Interviewer: The starting design is a 71-residue minibinder against a nuclear transport factor 2 family protein from Bacteroidota.

The target sequence is: MKIYFILLYCCLAGKAGLAQTDKEKVNLACLNYIEGFYEGDTTKLIRSLQPTLYKFGYYKNKDTGKYEADGHMTYRQALDYATRVLQSKRFAKPDAPKNVEVLNISNTTAAAKITAWWGTDYILLSKQQEKWMIEQVLWEGPLAK

The starting binder is: SIEEELDRVERILAEVFASYGISAFKADQYAAKARKGEMTEEDFAILRQIFKNAGREEDYREVERVAREMQ

This is the structural model for those sequences.
């Protein structure tokens, strides 16, 4: 009787200490996404982005004050961008914002909002094979004050 | 080397576009075209105007020179 209680407590404590919640996994995917671009780290982008990535954004035209379409960034373009950041050493400043807000998590889909030096991204994620990865990004820039 | 020149062009594009208030993704699109030797005369005209507006006309000449070497 006493041995079973001890084993149960150890299993629960060990399981709780090793398991990441879905919220923690979504948050990590978003951090890997930001850091991949900040550091030019394609490994972090490969970890966080689905190959089917659709990223589209709007950028405020300085002269007109209107937001204009900034084009579609593909999965390959995102990896190539990060490679160029590393090669040309165009790293983000140490104090660049790196904020992640997990908005909602369903069974296999999730939504998050991030703030980075380039602006604000709304992110849709899916869970495949127990990994939360980014499917879609709709972003706007430049970063508002 | 040409690789060093291309890395410098990519940095110049990022700096000039940021200073004029154009997205880093737009800057990177031109950097990719330059490296592939795919810049068109329309692309050069657009860059020339951006650099002029940013007060960086001398840097435009360097970008154009390197990009045309890749053509």
């Amino acid at each position: 009787m006493k041995i079973y209680f001890i084993l149960l407590y150890c299993c629960l404590a060990g399981k709780a200490g090793l398991a990441q919640t879905d919220k923690e996994k979504v948050n990590l995917a978003c951090l890997n996404y930001i850091e991949g671009f900040y550091e030019g780290d394609t490994t972090k982008l490969i970890r966080s982005l689905q190959p089917t990535l659709y990223k589209f954004g709007y950028y405020k035209n300085k002269d007109t004050g209107k937001y204009e379409a900034d084009g579609h960034m593909t999965y390959r373009q995102a990896l190539d961008y990060a490679t160029r950041v590393l090669q040309s050493k165009r790293f983000a400043k140490p104090d660049a914002p790196k904020n992640v807000e997990v908005l909602n998590i369903s069974n296999t889909t999730a939504a998050a909002k991030i703030t980075a030096w380039w602006g604000t991204d709304y992110i849709l994620l899916s869970k495949q094979q127990e990994k939360w990865m980014i499917e879609q990004v709709l972003w706007e820039g430049p970063l508002a004050k | 080397s040409i690789e060093e020149e291309l890395d410098r062009v990519e940095r110049i594009l990022a700096e000039v576009f940021a200073s004029y208030g154009i997205s880093a993704f737009k800057a990177d699109q031109y950097a990719a075209k330059a490296r592939k030797g795919e810049m068109t005369e329309e692309d050069f005209a657009i860059l020339r105007q951006i650099f002029k507006n940013a007060g960086r006309e001398e840097d435009y000449r360097e970008v154009e020179r390197v990009a045309r070497e890749m053509q």

How does it sit?

Designer: Every structure and outcome here is predicted, with no binding measurements behind it. From the binder's first helix, Glu10 and Ala14 rest against target Arg84 and Arg90, while Arg11 hydrogen-bonds to the backbone of target Ser88 and Tyr20 to target Asp63. In the binder's loop, Ser23 meets target Tyr59 and Asp70. On its second helix, Ala24 touches target Tyr81 and Trp117, Phe25 covers target Gly71, His72, Met73 and Gln77, Lys26 lies against target Asp70, and Asp28 meets target Tyr81 and Arg84.

Interviewer: Does the first substitution, D28G, make this a better binder?

Designer: No, it is predicted to be a far worse one. Binder Asp28 leans on target Tyr81 and forms a salt bridge with target Arg84. With glycine, the binder has no reliable placement. Losing the side chain probably costs packing, and glycine may also loosen the helix.

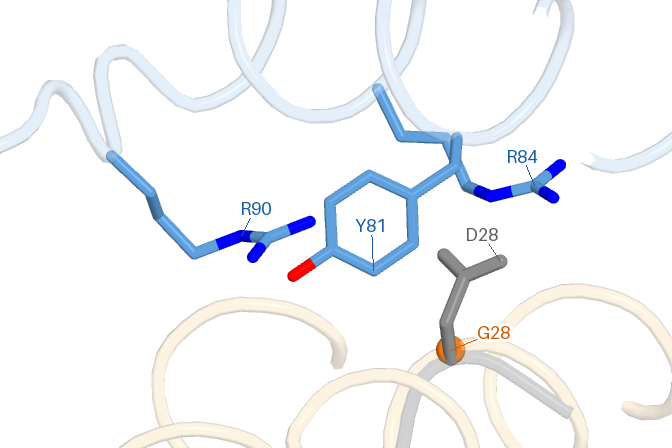
D28G is overlaid on the earlier pose near target Tyr81, Arg84 and Arg90, with the old side chain gray, the new residue orange and the target's residues blue. Each close-up shows one of several predicted models, with close polar atoms joined by dashes; a bond that most other predictions lack is treated as absent in the text.

Interviewer: How do you rate I22M as a change to binding?

Designer: Neutral, by the prediction. In the binder's loop, isoleucine and methionine both only graze target Tyr59, so little seems to be at stake. The start remains the best design so far.

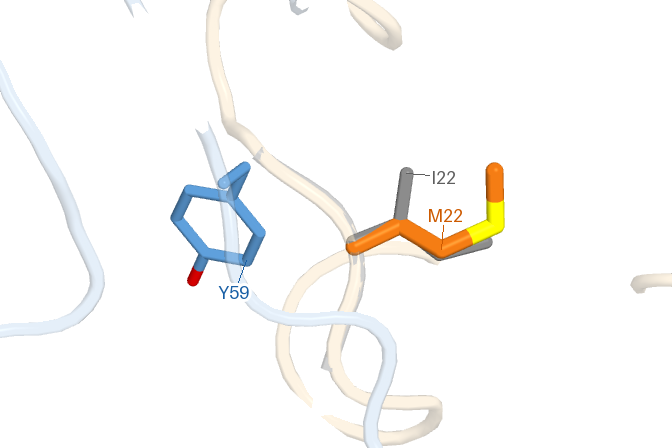
I22M is shown beside target Tyr59.

Interviewer: Would you estimate that E10Q improves, impairs or maintains binding?

Designer: It is expected to impair it severely. Binder Glu10 lies against target Arg84, and with glutamine no dependable arrangement emerges. The two side chains are similar in size, which suggests that the negative charge matters beside this arginine. Glutamate stays.

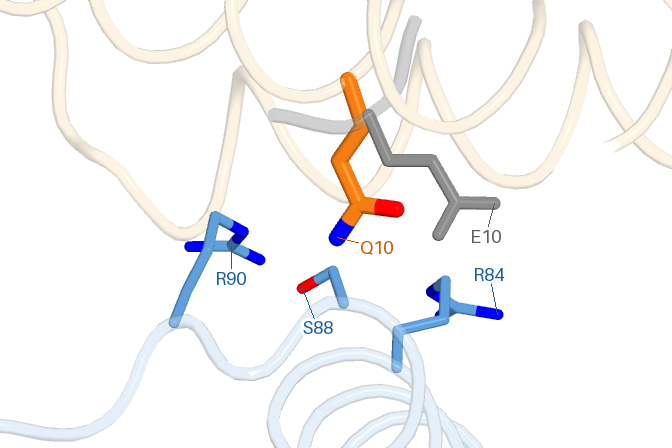
E10Q is shown with target Arg84, Ser88 and Arg90.

Interviewer: What's the binding outcome of I22W?

Designer: A predicted reduction. Binder Ile22 brushes target Tyr59, whereas the tryptophan variant's position on the target is uncertain. A large, rigid ring may be hard to fit at this loop position.

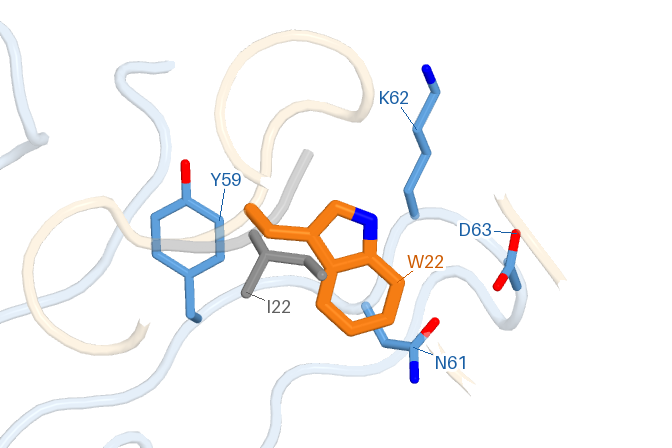
I22W is shown with target Tyr59, Asn61, Lys62 and Asp63.

Interviewer: Does K26N gain or lose affinity against the best design so far?

Designer: It loses a great deal of predicted affinity. Binder Lys26 lies against target Asp70, and the asparagine variant finds no convincing fit. A long, positive side chain plausibly suits that acidic neighbor, and asparagine is also a poorer helix former.

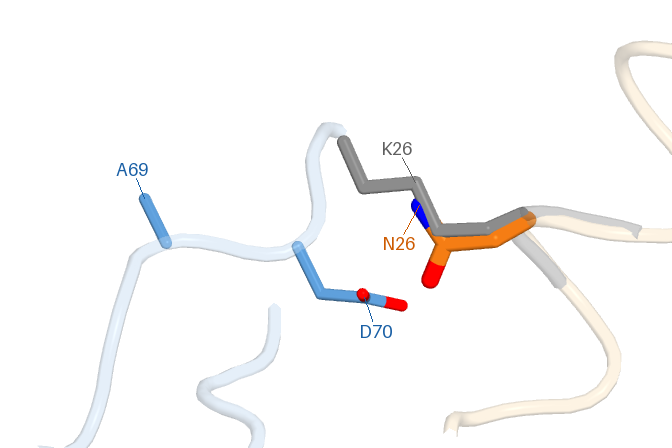
K26N is overlaid on the earlier pose beside target Ala69 and Asp70.

Interviewer: Does A24Q make a better binder?

Designer: No, a worse one, as modelled. Binder Ala24 nestles against target Tyr81 and Trp117, but glutamine keeps only the tryptophan contact. A small, nonpolar side chain seems to fit better beside these rings. The starting design still stands.

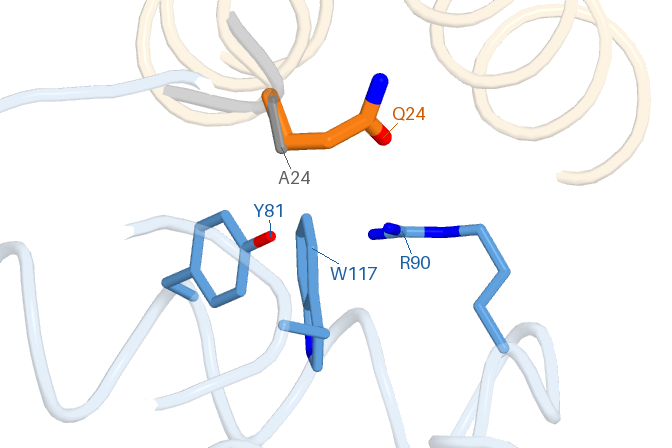
A24Q is shown with target Tyr81, Arg90 and Trp117.

Interviewer: How would you rate R11D?

Designer: Strongly beneficial, by the prediction. Binder Arg11 hydrogen-bonds to the backbone of target Ser88, while aspartate instead makes a salt bridge with target Arg90. The likely reason for the gain is that an opposite charge now faces that arginine in place of a like one. R11D is carried forward.

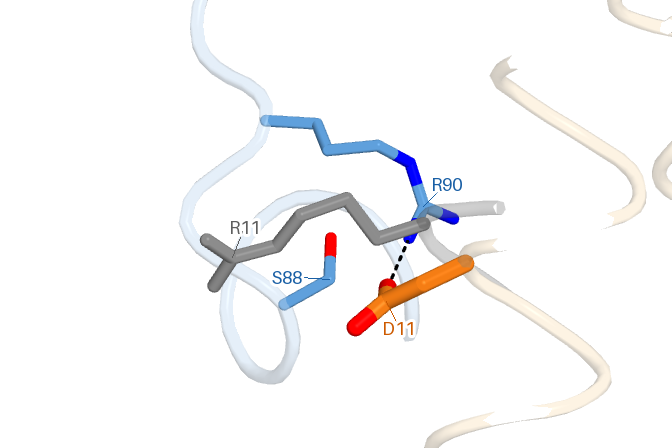
R11D is shown with target Ser88 and Arg90.

Interviewer: On that background, what is your estimate for F25W?

Designer: It is expected to improve binding. Like the binder's phenylalanine, tryptophan touches target His72, Met73 and Gln77. It also reaches target Asp70 and Tyr81 and hydrogen-bonds to the target backbone at Asp70 and Gly71. Binder Gln29 gains a hydrogen bond to that Asp70 backbone, while binder Ala24 leaves target Tyr81. The broader ring and its NH donor probably both help. F25W is kept.

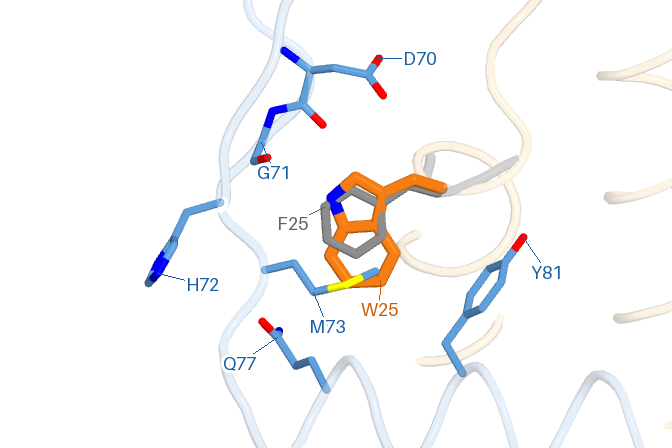
F25W is shown with target Asp70, Gly71, His72, Met73, Gln77 and Tyr81.

Interviewer: What's the outcome of Y20Q?

Designer: No meaningful shift in predicted binding. Binder Tyr20 rests on target Asp63 and hydrogen-bonds to it, whereas glutamine merely skims target Lys62. The tyrosine's bond apparently adds little, perhaps because water competes for it. The substitution is not kept.

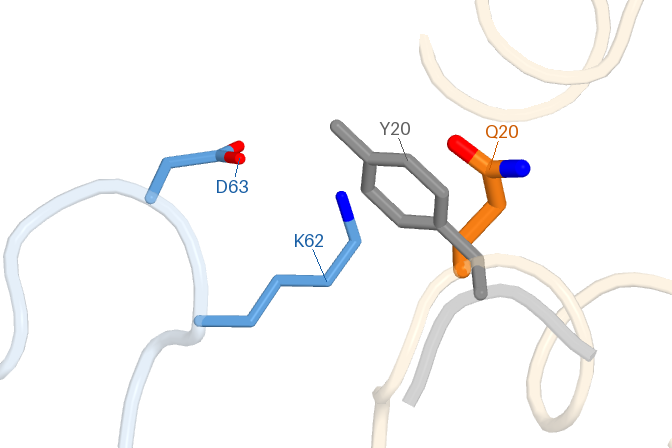
Y20Q is shown with target Lys62 and Asp63.

Interviewer: Does A32Q gain or lose affinity?

Designer: It gains predicted affinity. Ala32, on the binder's second helix, has no consistent contact with the target. Glutamine extends to target Arg84, and that added reach may explain the gain. Binder Asp28 stops packing against the same arginine but keeps its salt bridge. A32Q joins R11D and F25W in the best design so far.

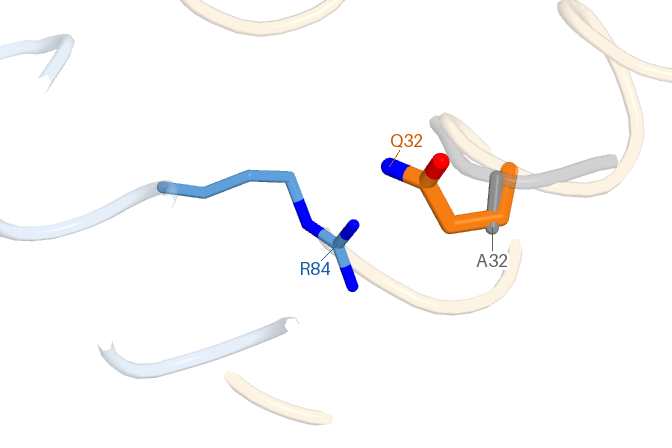
A32Q is shown beside target Arg84.

Interviewer: Does Y20E make that design a better binder?

Designer: No, it is predicted to be about the same. Glutamate gives up the tyrosine's contacts with target Asp63 and only brushes target Lys62. Despite the opposite charges, no salt bridge appears. Binder Tyr20 stays.

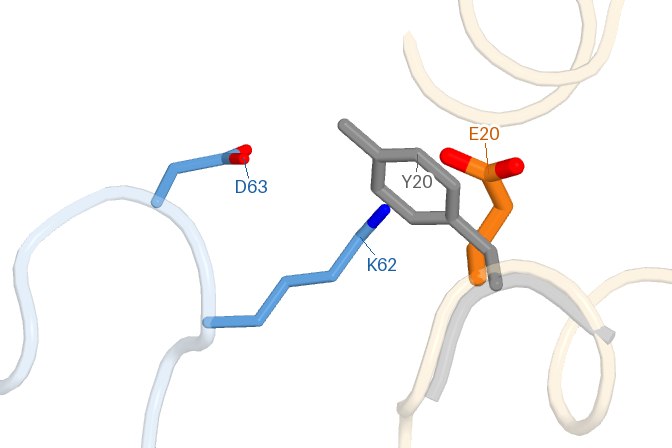
Y20E is shown with target Lys62 and Asp63.

Interviewer: How do you rate S23E?

Designer: Very harmful, by the prediction. Binder Ser23 tucks against target Tyr59 and hydrogen-bonds to target Asp70. With glutamate, the binder cannot be placed with confidence. The longer side chain may crowd the site, and its charge could repel that aspartate.

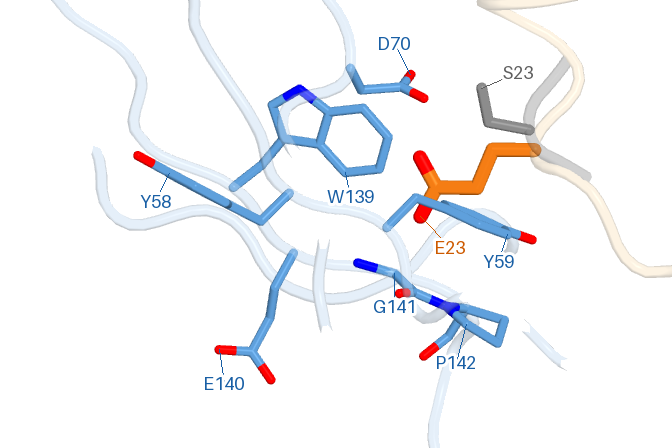
S23E is overlaid on the earlier pose among target residues including Tyr59, Asp70, Trp139 and Glu140.

Interviewer: Would Y20H improve, impair or maintain binding?

Designer: It is expected to impair it. Histidine keeps a hydrogen bond to target Asp63 and adds a backbone-to-backbone one with target Lys62. Binder Ile22 settles on target Tyr59, binder Ser23 moves from there to target Trp139, and binder Ala24 meets target Trp117. Meanwhile, target Asp70 loses its packing with binder Trp25 and its hydrogen bond with binder Gln29. Since glutamine and glutamate are tolerated here, this rearrangement is a likelier cause than the missing tyrosine.

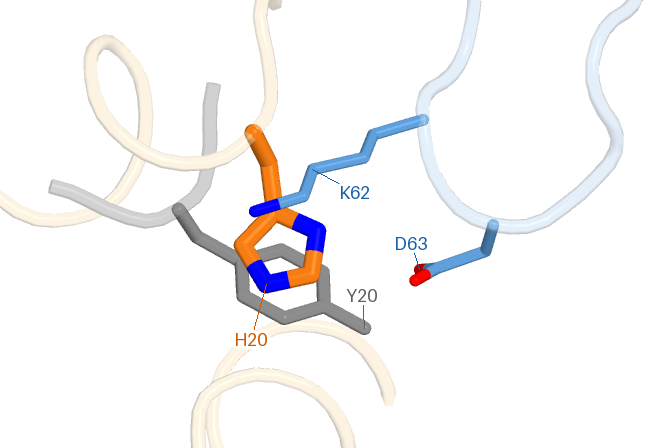
Y20H is shown with target Lys62 and Asp63.

Interviewer: What's the outcome of D28G at this step, with R11D, F25W and A32Q present?

Designer: A large predicted reduction again. Binder Asp28 still touches target Tyr81 and pairs with target Arg84, and glycine leaves the binding arrangement unresolved. The retained substitutions apparently cannot make up for a missing side chain here.

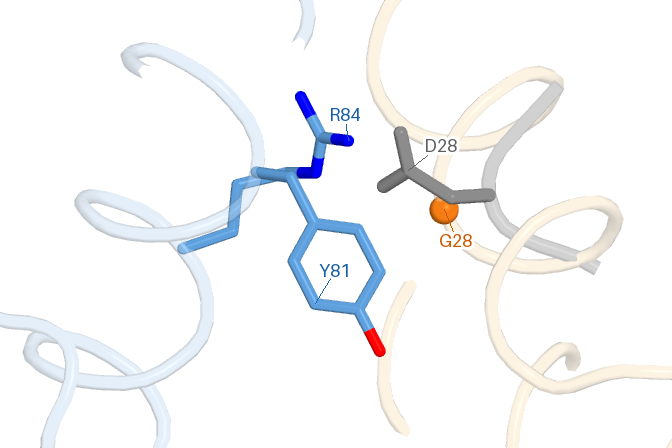
D28G is shown with target Tyr81 and Arg84.

Interviewer: Does I22L gain or lose affinity?

Designer: Neither; predicted affinity is roughly conserved. Leucine keeps the faint touch on target Tyr59 and grazes target Lys62. Binder Asn53 also gains a hydrogen bond to target Asp63, with no evident benefit. Isoleucine stays.

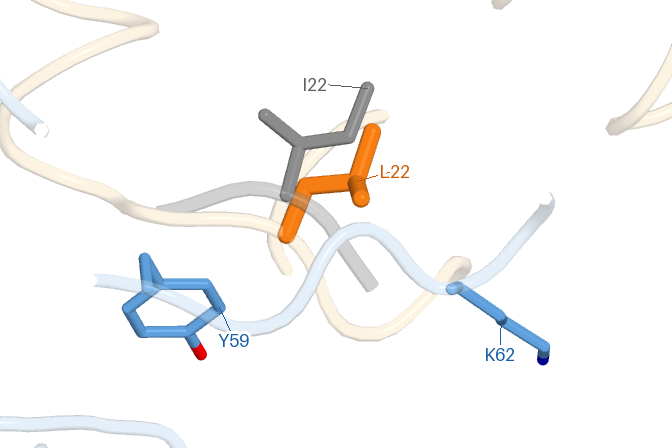
I22L is shown with target Tyr59 and Lys62.

Interviewer: Does K26I make a better binder?

Designer: No, a far worse one, as modelled. Replacing the lysine that lies against target Asp70 again leaves no trustworthy placement. Polar asparagine and hydrophobic isoleucine both fare badly, which points to lysine's charge, its reach or both.

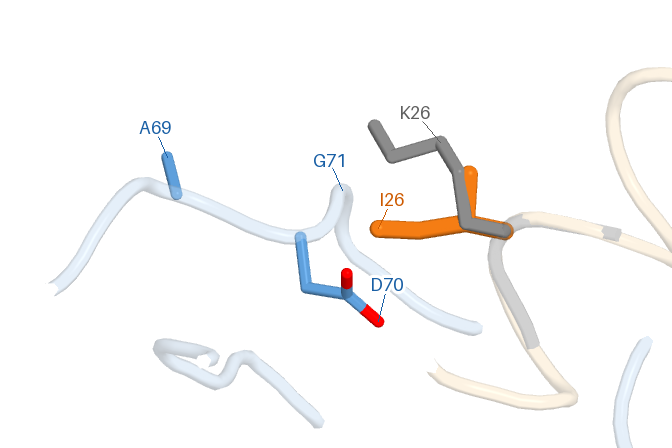
K26I is overlaid on the earlier pose near target Ala69, Asp70 and Gly71.

Interviewer: How would you rate S23M?

Designer: Very harmful to predicted binding. Methionine lies against target Tyr59, Trp118 and Trp139, and its backbone hydrogen-bonds to that tyrosine. The backbones of binder Tyr20 and Gly21 gain hydrogen bonds too, and binder Ala24 meets target Trp117. But the serine's bond to target Asp70 is gone, as is binder Gln29's, and binder Trp25 no longer packs against target Asp70 or Gln77. A larger residue here seems to make new contacts at the expense of more valuable ones.

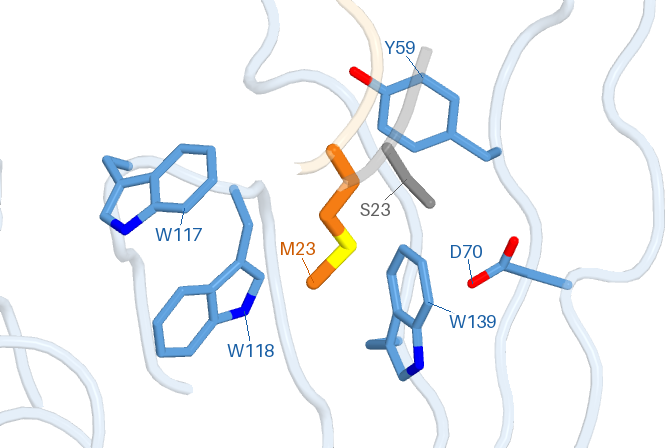
S23M is shown with target Tyr59, Asp70, Trp117, Trp118 and Trp139.

Interviewer: What is your estimate for D28F?

Designer: It is expected to improve binding. The aspartate's salt bridge goes, and phenylalanine lies against Asp80, Tyr81 and Arg84 on the target's helix. Target Arg84 now forms salt bridges with binder Asp7 and Glu10, although it loses contact with binder Gln32 and has the like charge of binder Arg35 nearby. The ring probably offers more packing surface while other acidic residues satisfy the arginine. D28F is kept.

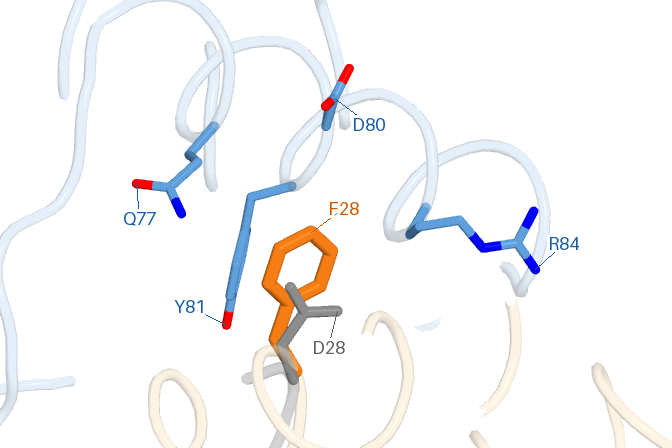
D28F is shown with target Gln77, Asp80, Tyr81 and Arg84.

Interviewer: Which design ranks best overall?

Designer: The one carrying R11D, F25W, D28F and A32Q. It is predicted to bind far better than the start, and its interface is modelled with confidence.

Its sequence is: SIEEELDRVEDILAEVFASYGISAWKAFQYAQKARKGEMTEEDFAILRQIFKNAGREEDYREVERVAREMQ

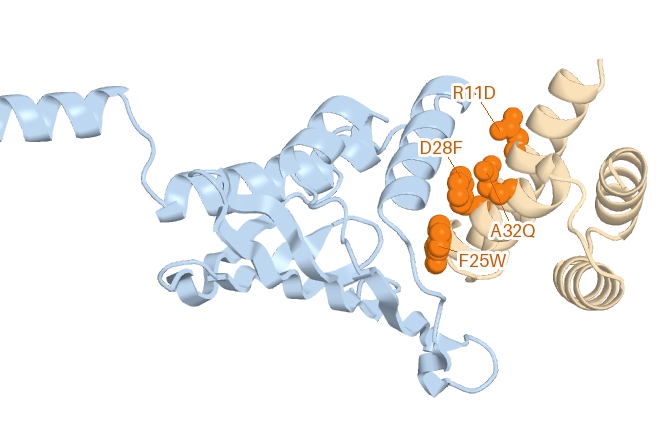
The whole final complex is shown with the target pale blue, the binder pale orange and the side chains that differ from the start as orange spheres.

Interviewer: What does this target want from a binder?

Designer: The predictions favor an acidic first helix, with binder Asp7, Glu10 and Asp11 facing target Arg84 and Arg90. On the binder's second helix they favor aromatic rings: Trp25 to pack and hydrogen-bond along the target loop from Asp70 to Met73, and Phe28 to cover the target helix around Tyr81. Beside target Asp70, they prefer the binder's small, hydrogen-bonding Ser23 and long, positive Lys26. Binder Gln32 helps when introduced, though its contact does not persist in the final design.

On the binder, they argue against neutralizing position 10, putting arginine at 11, enlarging 23 or 24, giving up lysine at 26, or placing glycine at 28. Positions 20 and 22 tolerate some substitutions without gain, but histidine at 20 and tryptophan at 22 lower predicted binding. Extra contacts around the binder's loop appear to be a poor trade when they disturb those at target Asp70.